# Designing a minibinder for an HPt domain

The HPt domain-containing protein from Kiritimatiellales poses a problem of mixed chemistry. Its site has a hydrophobic middle, with an acidic rim on one side and histidine and arginines on the other. A binder must cover the nonpolar surface without stripping water from charged groups that it cannot pair.

Target sequence: MSDGGNPREWIAEYIPDLEQRMNAFAVEAMEMDEELKEAFCSELALQSGELEAGLRDNDHERIRRAAHSIKGMGGTIGLPEISVLAEEIGSCVKEGREERCAELARAFIQWSRNYTGQGS

Starting binder, 63 residues: PPELRRLRRIIRQLDRAFERLAREDDDDDDYDDDPWLRFLRNIRRRYYRRYLRVEARDALRRQ

Here is the predicted structure of the unmutated complex.
Amino acid sequence: MSDGGNPREWIAEYIPDLEQRMNAFAVEAMEMDEELKEAFCSELALQSGELEAGLRDNDHERIRRAAHSIKGMGGTIGLPEISVLAEEIGSCVKEGREERCAELARAFIQWSRNYTGQGS
Amino acid sequence: PPELRRLRRIIRQLDRAFERLAREDDDDDDYDDDPWLRFLRNIRRRYYRRYLRVEARDALRRQ
């Protein structure tokens, strides 16, 4: 799994029909100055933290809510593949597929730390 | 003025993003506590206040 690089490549290994599903989230990338980029990165890091806490606490509502927010974010920041991943996490929660939910969520959290510069 | 045009463009993009997501959240409960929609509303307010400040400054410079 390639983290810190192109997220499309590693997400496709989990979601084989990724490219087809990305069409629902393919919007024009927003023009961003540095302030807006920092604000979006900070919010992504916050929601990644909510997702991680939800996994730790087995709190399905917290996971679902974080995934829903991340789904809305992905296309806006020019990464529709992140929206597909978050959509799949939300589906896994609703369908009770806990092991897959954790697998996808952990992969997202690991990626997001590199993307936002919030990692340690 | 280039700064006002840029700020206006960013504000319009934030409005479009918000409107698109609000329509998608139309499954009876509009997630009034959706963190992403709240974030978009808050960041838009910050940019709009800056737009007004720059506009007022430019108007004074024309006097």

Every structure and binding outcome here is computed, and none is measured.

The binder has two helices joined by an acidic loop. Its Leu14, Trp36, Phe39 and Ile43 meet the hydrophobic middle, while several arginines face the acidic rim. Each candidate is built from, and compared with, the baseline, meaning the best design so far. Residues belong to the binder unless marked as the target's.

## 1. Asp34, Phe39, Arg46, Arg50

With Asp34 to Tyr, Phe39 to Leu, Arg46 to Tyr and Arg50 to Lys in place, the binder is predicted to bind far worse. Both salt bridges to target Glu35 disappear, although Tyr46 offers a hydrogen bond. Leu39 no longer reaches target Ala39, and Tyr34 trades hydrogen bonds with target His68 and Ser69 for one with target Arg64. Any of these could contribute.

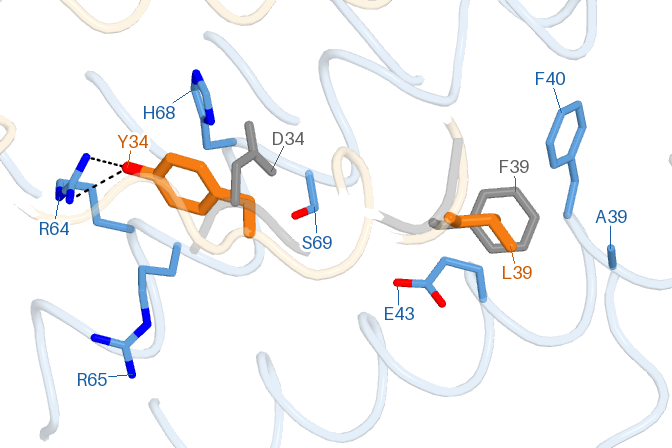
Phe39 to Leu and Asp34 to Tyr (old side chains gray, new orange), with target residues including Phe40, Glu43, Arg64 and His68 (blue). In every panel, a dashed line is a polar contact in that particular model; the text counts only contacts that most of the models share.

## 2. Arg6, Tyr31

The candidate with Arg6 to Ile and Tyr31 to Gln is compared with the baseline, and its predicted binding is about equivalent. Position 6 loses its salt bridge to target Asp33, while Arg20 gains one to target Glu28, perhaps compensating. Neither residue at 31 holds a steady contact.

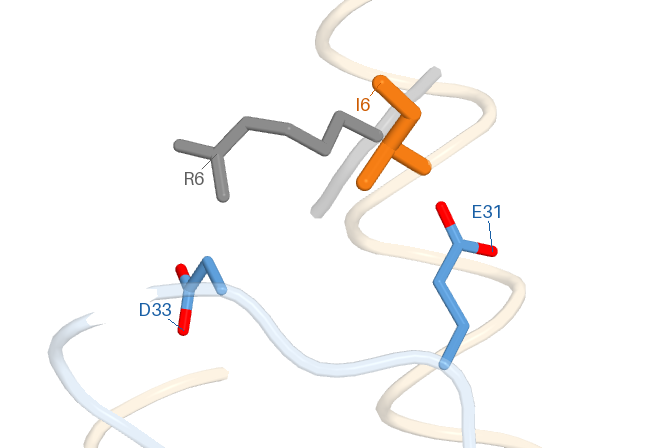
Arg6 to Ile, near target Glu31 and Asp33.

## 3. Ile10, Leu14, Asp25, Tyr47

Ile10 to His, Leu14 to Tyr, Asp25 to Leu and Tyr47 to His give a large predicted loss in affinity. Tyr47 hydrogen-bonds to target Asp33 and the backbone of target Leu36, whereas the shorter histidine only grazes the rim. The binder shifts, and a new hydrogen bond from His10 to target Glu31 apparently cannot compensate.

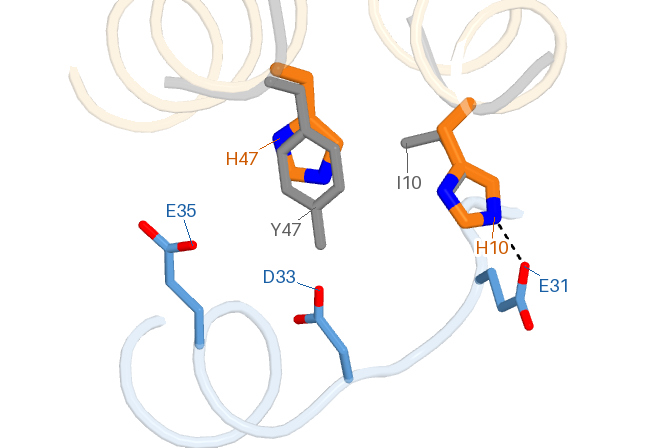
Tyr47 to His and Ile10 to His near target Glu31, Asp33 and Glu35, with the old binder overlaid on the new pose.

## 4. Leu14, Asp34, Phe39, Ile43

With Leu14 to Glu, Asp34 to Glu, Phe39 to Tyr and Ile43 to Val, binding is expected to be much weaker. No reliable bound arrangement emerges, so the new contacts are unknown. One plausible cost is placing a charge where Leu14 rests against target Met30.

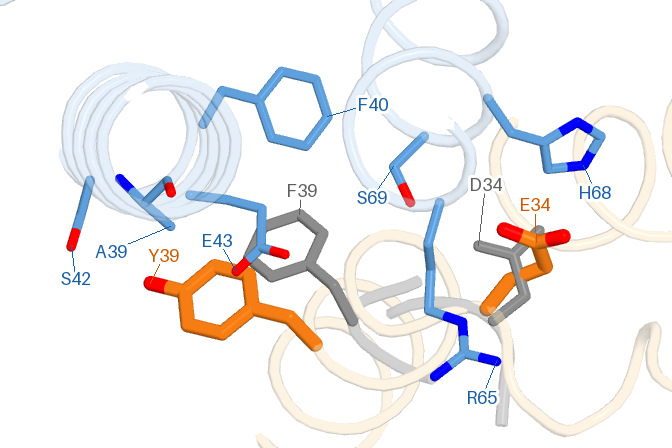
Phe39 to Tyr and Asp34 to Glu, overlaid on the earlier pose, near target Phe40, Glu43, His68 and Ser69.

## 5. Leu14, Leu21, Pro35, Arg50

The candidate combining Leu14 to Lys, Leu21 to Val, Pro35 to Asp and Arg50 to Tyr is judged far worse in predicted binding. Its placement on the target is uncertain. Position 14 again becomes charged, and tyrosine cannot reproduce the Arg50 salt bridge to target Glu35, but neither effect is isolated.

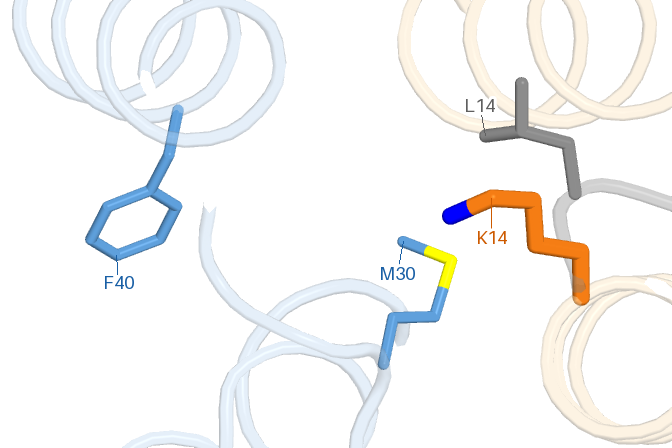
Leu14 to Lys, near target Met30 and Phe40.

## 6. Leu21, Arg50

Leu21 to Phe and Arg50 to Lys bring a predicted gain in affinity. Leucine touches target Gly72, and phenylalanine covers both it and target His68. Glycine leaves an open patch on a helix, which may suit a flat ring. Lys50 keeps the salt bridge to target Glu35. Both substitutions enter the baseline.

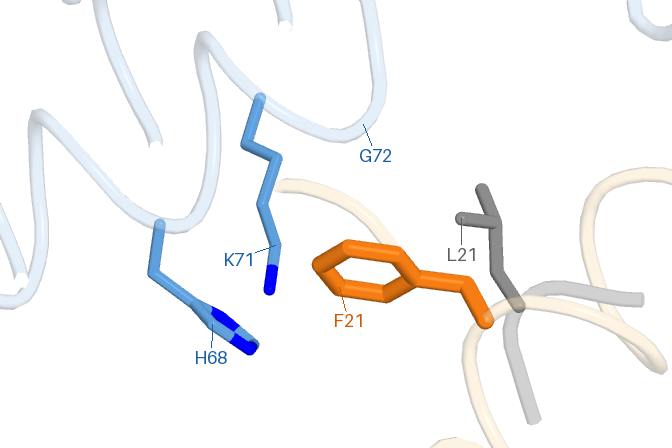
Leu21 to Phe, near target His68, Lys71 and Gly72.

## 7. Ala17, Pro35, Phe39, Ile43

With Ala17 to Ser, Pro35 to Val, Phe39 to Tyr and Ile43 to Ala, the binder is predicted to bind far worse. It cannot be placed with confidence. Alanine probably leaves a gap beside target Leu36, and the Tyr39 hydroxyl may be costly to bury near target Phe40.

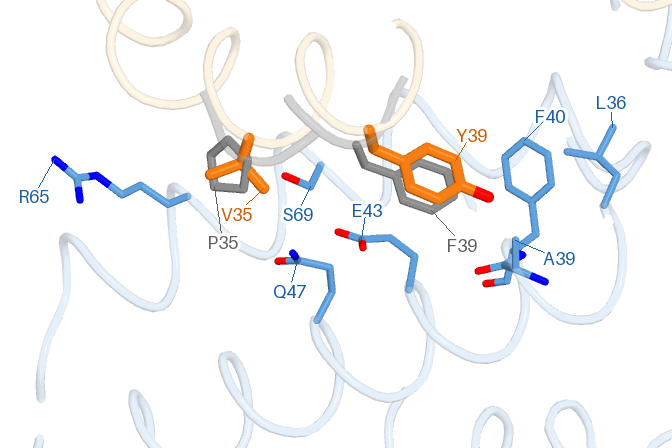
Phe39 to Tyr and Pro35 to Val, near target Phe40, Glu43, Arg65 and Ser69.

## 8. Arg9, Ala17, Phe39, Arg46

The candidate with Arg9 to Gly, Ala17 to Gly, Phe39 to Trp and Arg46 to Tyr falls far below the baseline in computed binding. Trp39 keeps the same neighbors, but the arginines' salt bridges to target Glu31 and Glu35 are gone. Two flexible glycines may also destabilize the first helix.

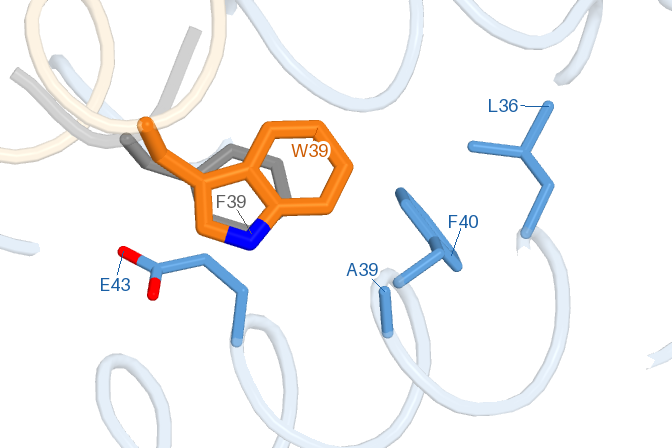
Phe39 to Trp, near target Leu36, Ala39, Phe40 and Glu43.

## 9. Arg9, Asp29, Asp34, Arg46

Arg9 to Leu, Asp29 to Ile, Asp34 to Ser and Arg46 to Leu leave predicted affinity about unchanged. The same two salt bridges vanish, along with loop hydrogen bonds to target Arg64 and His68. Those bridges alone therefore seem unlikely to explain candidate 8. The baseline stays.

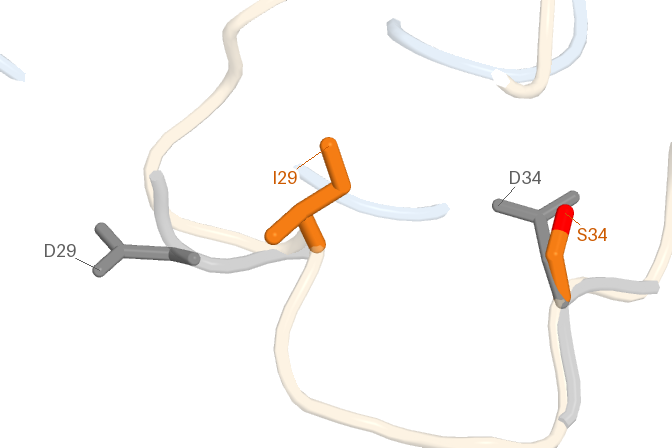
Asp29 to Ile and Asp34 to Ser, with the old binder overlaid on the new pose and no target residue close enough to draw.

## 10. Asp30, Asp34, Leu40, Lys50

With Asp30 to Val, Asp34 to Leu, Leu40 to Tyr and Lys50 to Arg, binding is expected to weaken. Arg50 still pairs with target Glu35, but Leu34 loses the hydrogen bond to target His68. The binder moves, and Arg9 and Gln13 release target Glu31, so the cost may be spread across the interface.

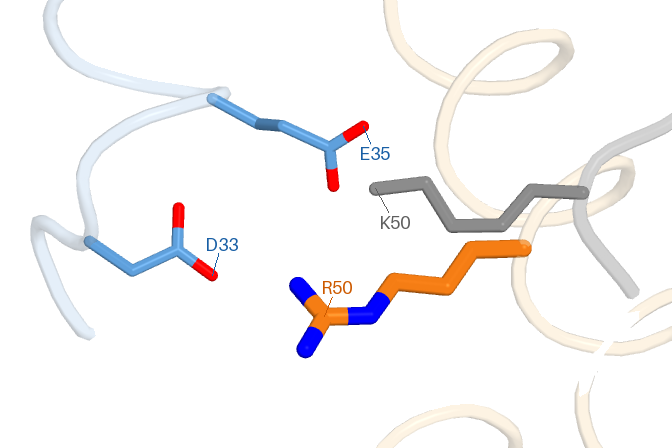
Lys50 to Arg, near target Asp33 and Glu35.

## 11. Phe21, Asp29, Asp33, Tyr47

The candidate with Phe21 to Met, Asp29 to Glu, Asp33 to Glu and Tyr47 to Phe is judged worse in predicted binding. Met21 retains its neighbors. So does Phe47, but without a hydroxyl it loses the hydrogen bonds to target Asp33 and Leu36. That is a plausible cause, although position 29 also loses a backbone hydrogen bond to target Arg64.

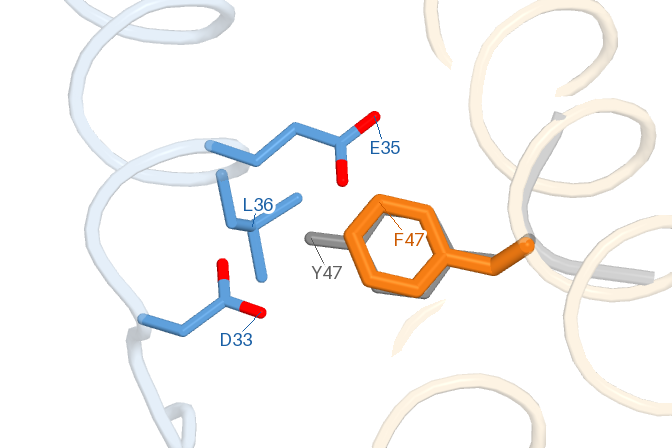
Tyr47 to Phe, near target Asp33, Glu35 and Leu36.

## 12. Arg6, Gln13, Asp25, Asp27

Arg6 to Leu, Gln13 to Gly, Asp25 to Asn and Asp27 to Gly yield a computed gain in affinity. Leu6 exchanges a salt bridge with target Asp33 for packing against target Glu31, which position 13 releases. Asn25 hydrogen-bonds to target His68, and Asp30 pairs with target Arg64, while Gly27 makes no lasting contact. The gains may outweigh the losses, and all four substitutions join the baseline.

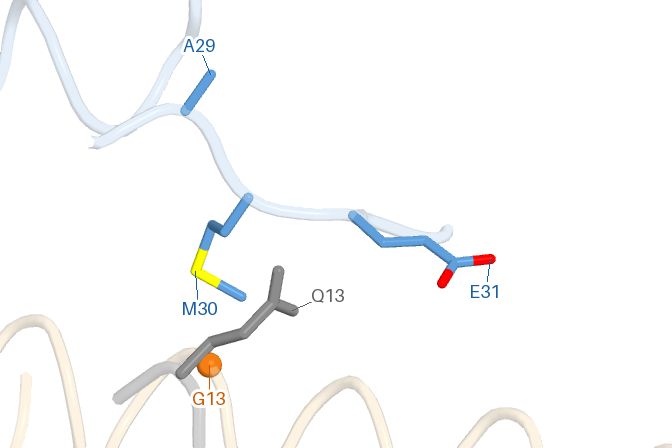
Gln13 to Gly, near target Ala29, Met30 and Glu31.

## 13. Arg20, Phe21

With Arg20 to Ser and Phe21 to His, the binder is predicted to bind about equally well. Ser20 scarcely reaches target Glu28. His21 leaves target Gly72 but adds a hydrogen bond to target His68, and Glu24 pairs with target Lys71. Polar contacts may offset lost packing, and the baseline stays.

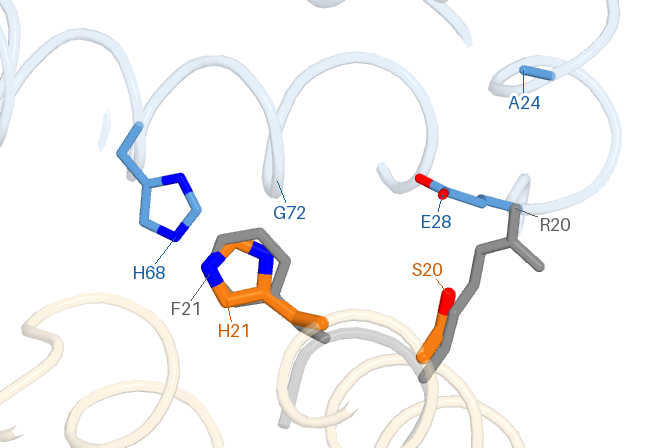
Phe21 to His and Arg20 to Ser, near target Glu28, His68 and Gly72.

## 14. Leu6, Leu14, Glu24, Phe39

The candidate with Leu6 to Phe, Leu14 to Phe, Glu24 to Trp and Phe39 to Leu is judged far worse in modelled binding. All three new aromatic residues touch the target, with Trp24 reaching target Phe25 and Gly72. Leu39, however, loses target Ala39 and Phe40. Added bulk elsewhere apparently cannot replace central packing, and may itself cause strain.

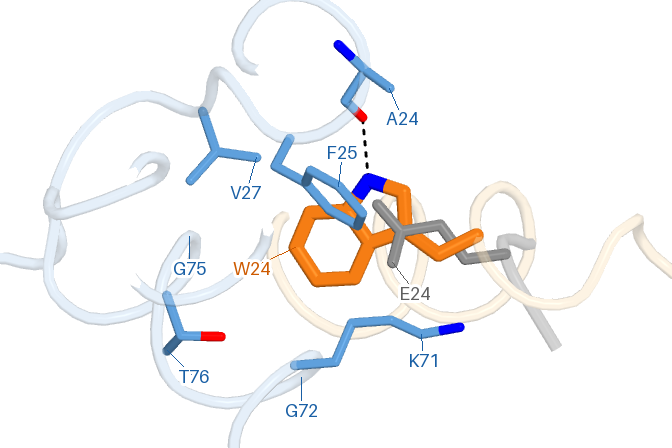
Glu24 to Trp near target Ala24, Phe25 and Gly72, with the old binder overlaid on the new pose.

## 15. Arg9, Arg20, Asp30, Lys50

Arg9 to Pro, Arg20 to Lys, Asp30 to Asn and Lys50 to Leu produce a large predicted loss in affinity. Lys20 gains a salt bridge to target Glu28, but those to target Glu31, Asp33, Glu35 and Arg64 disappear. Proline, lacking a backbone amide hydrogen, may also disturb the first helix.

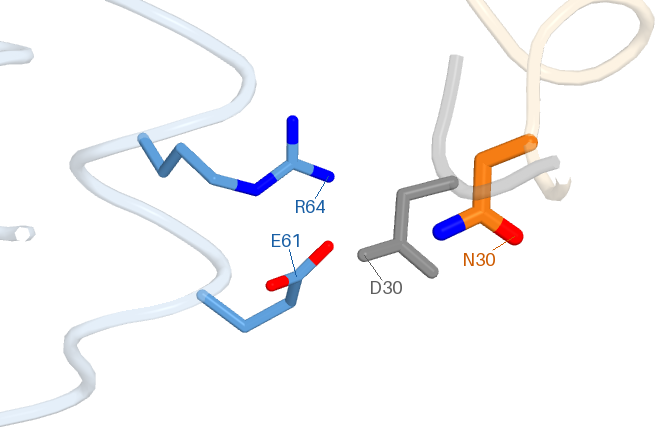
Asp30 to Asn, near target Glu61 and Arg64.

## 16. Arg5, Asp29, Tyr31, Ile43

With Arg5 to Ala, Asp29 to Glu, Tyr31 to Pro and Ile43 to Leu, expected binding is about the same. Leu43 keeps target Leu36 and adds target Ala39 and Phe40. Meanwhile, position 31 leaves target His68 and Asp30 releases target Arg64. These effects may cancel, and nothing is carried forward.

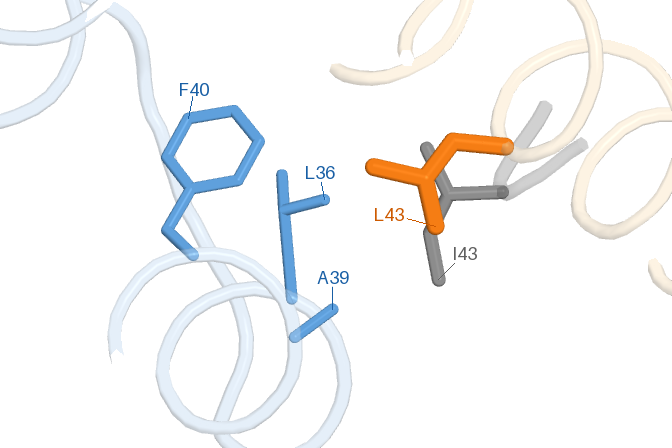
Ile43 to Leu, near target Leu36, Ala39 and Phe40.

## 17. Asp29, Trp36, Arg45, Leu60

The candidate with Asp29 to Glu, Trp36 to Phe, Arg45 to Pro and Leu60 to Ala is judged better in predicted binding. Phe36 keeps the packing against target Phe40, Ser69, Gly72, Met73 and Thr76, but loses tryptophan's hydrogen bond to the target backbone. The other three positions have no steady contacts. Elsewhere, Arg20 gains a hydrogen bond to target Thr76 and Pro35 meets target Ser69. The contacts do not reveal which substitution matters, and all four are kept.

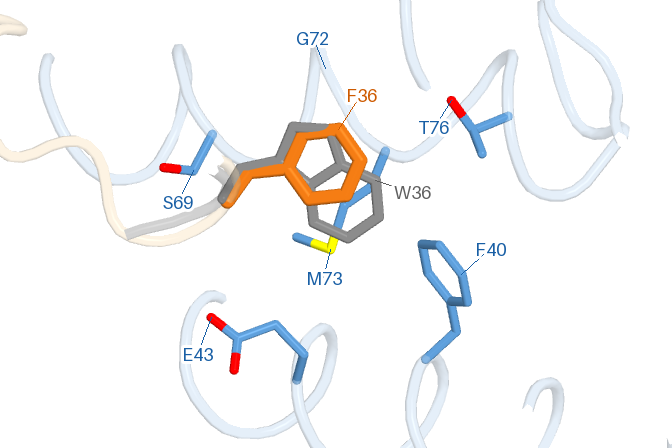
Trp36 to Phe, near target Phe40, Ser69, Gly72, Met73 and Thr76.

## What the predictions favor

Candidate 17 is the best overall, combining its substitutions with those of candidates 6 and 12. Its interface is confidently modelled, and its predicted binding is far better than the starting design's.

Final sequence: PPELRLLRRIIRGLDRAFERFARENDGDEDYDDDPFLRFLRNIRPRYYRKYLRVEARDAARRQ

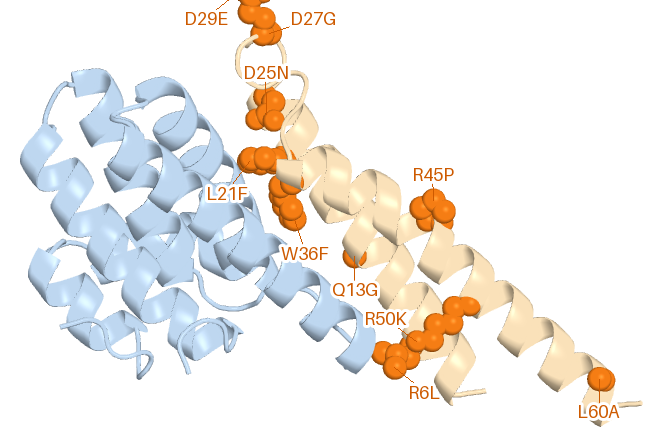
The final complex, with the target pale blue, the binder pale orange and side chains that differ from the start as orange spheres.

The predictions favor a nonpolar center: Phe36 among target Phe40, Met73 and Thr76, Phe39 against target Ala39 and Phe40, Leu14 against target Met30, and Ile or Leu at 43. Position 21 suits a ring, Phe or His, beside target His68.

At the acidic rim, they favor Tyr47 with its hydroxyl, and a positive side chain at 50 facing target Asp33 and Glu35. The salt bridges from positions 6, 9 and 46 appear more dispensable. On the opposite side, the best design pairs Asn25 with target His68 and Asp30 with target Arg64.

The predictions argue against replacing Leu14, Phe39 or Tyr47, shrinking residue 43, or removing the charge at 50. Because every candidate changes several residues, each of these preferences remains an inference.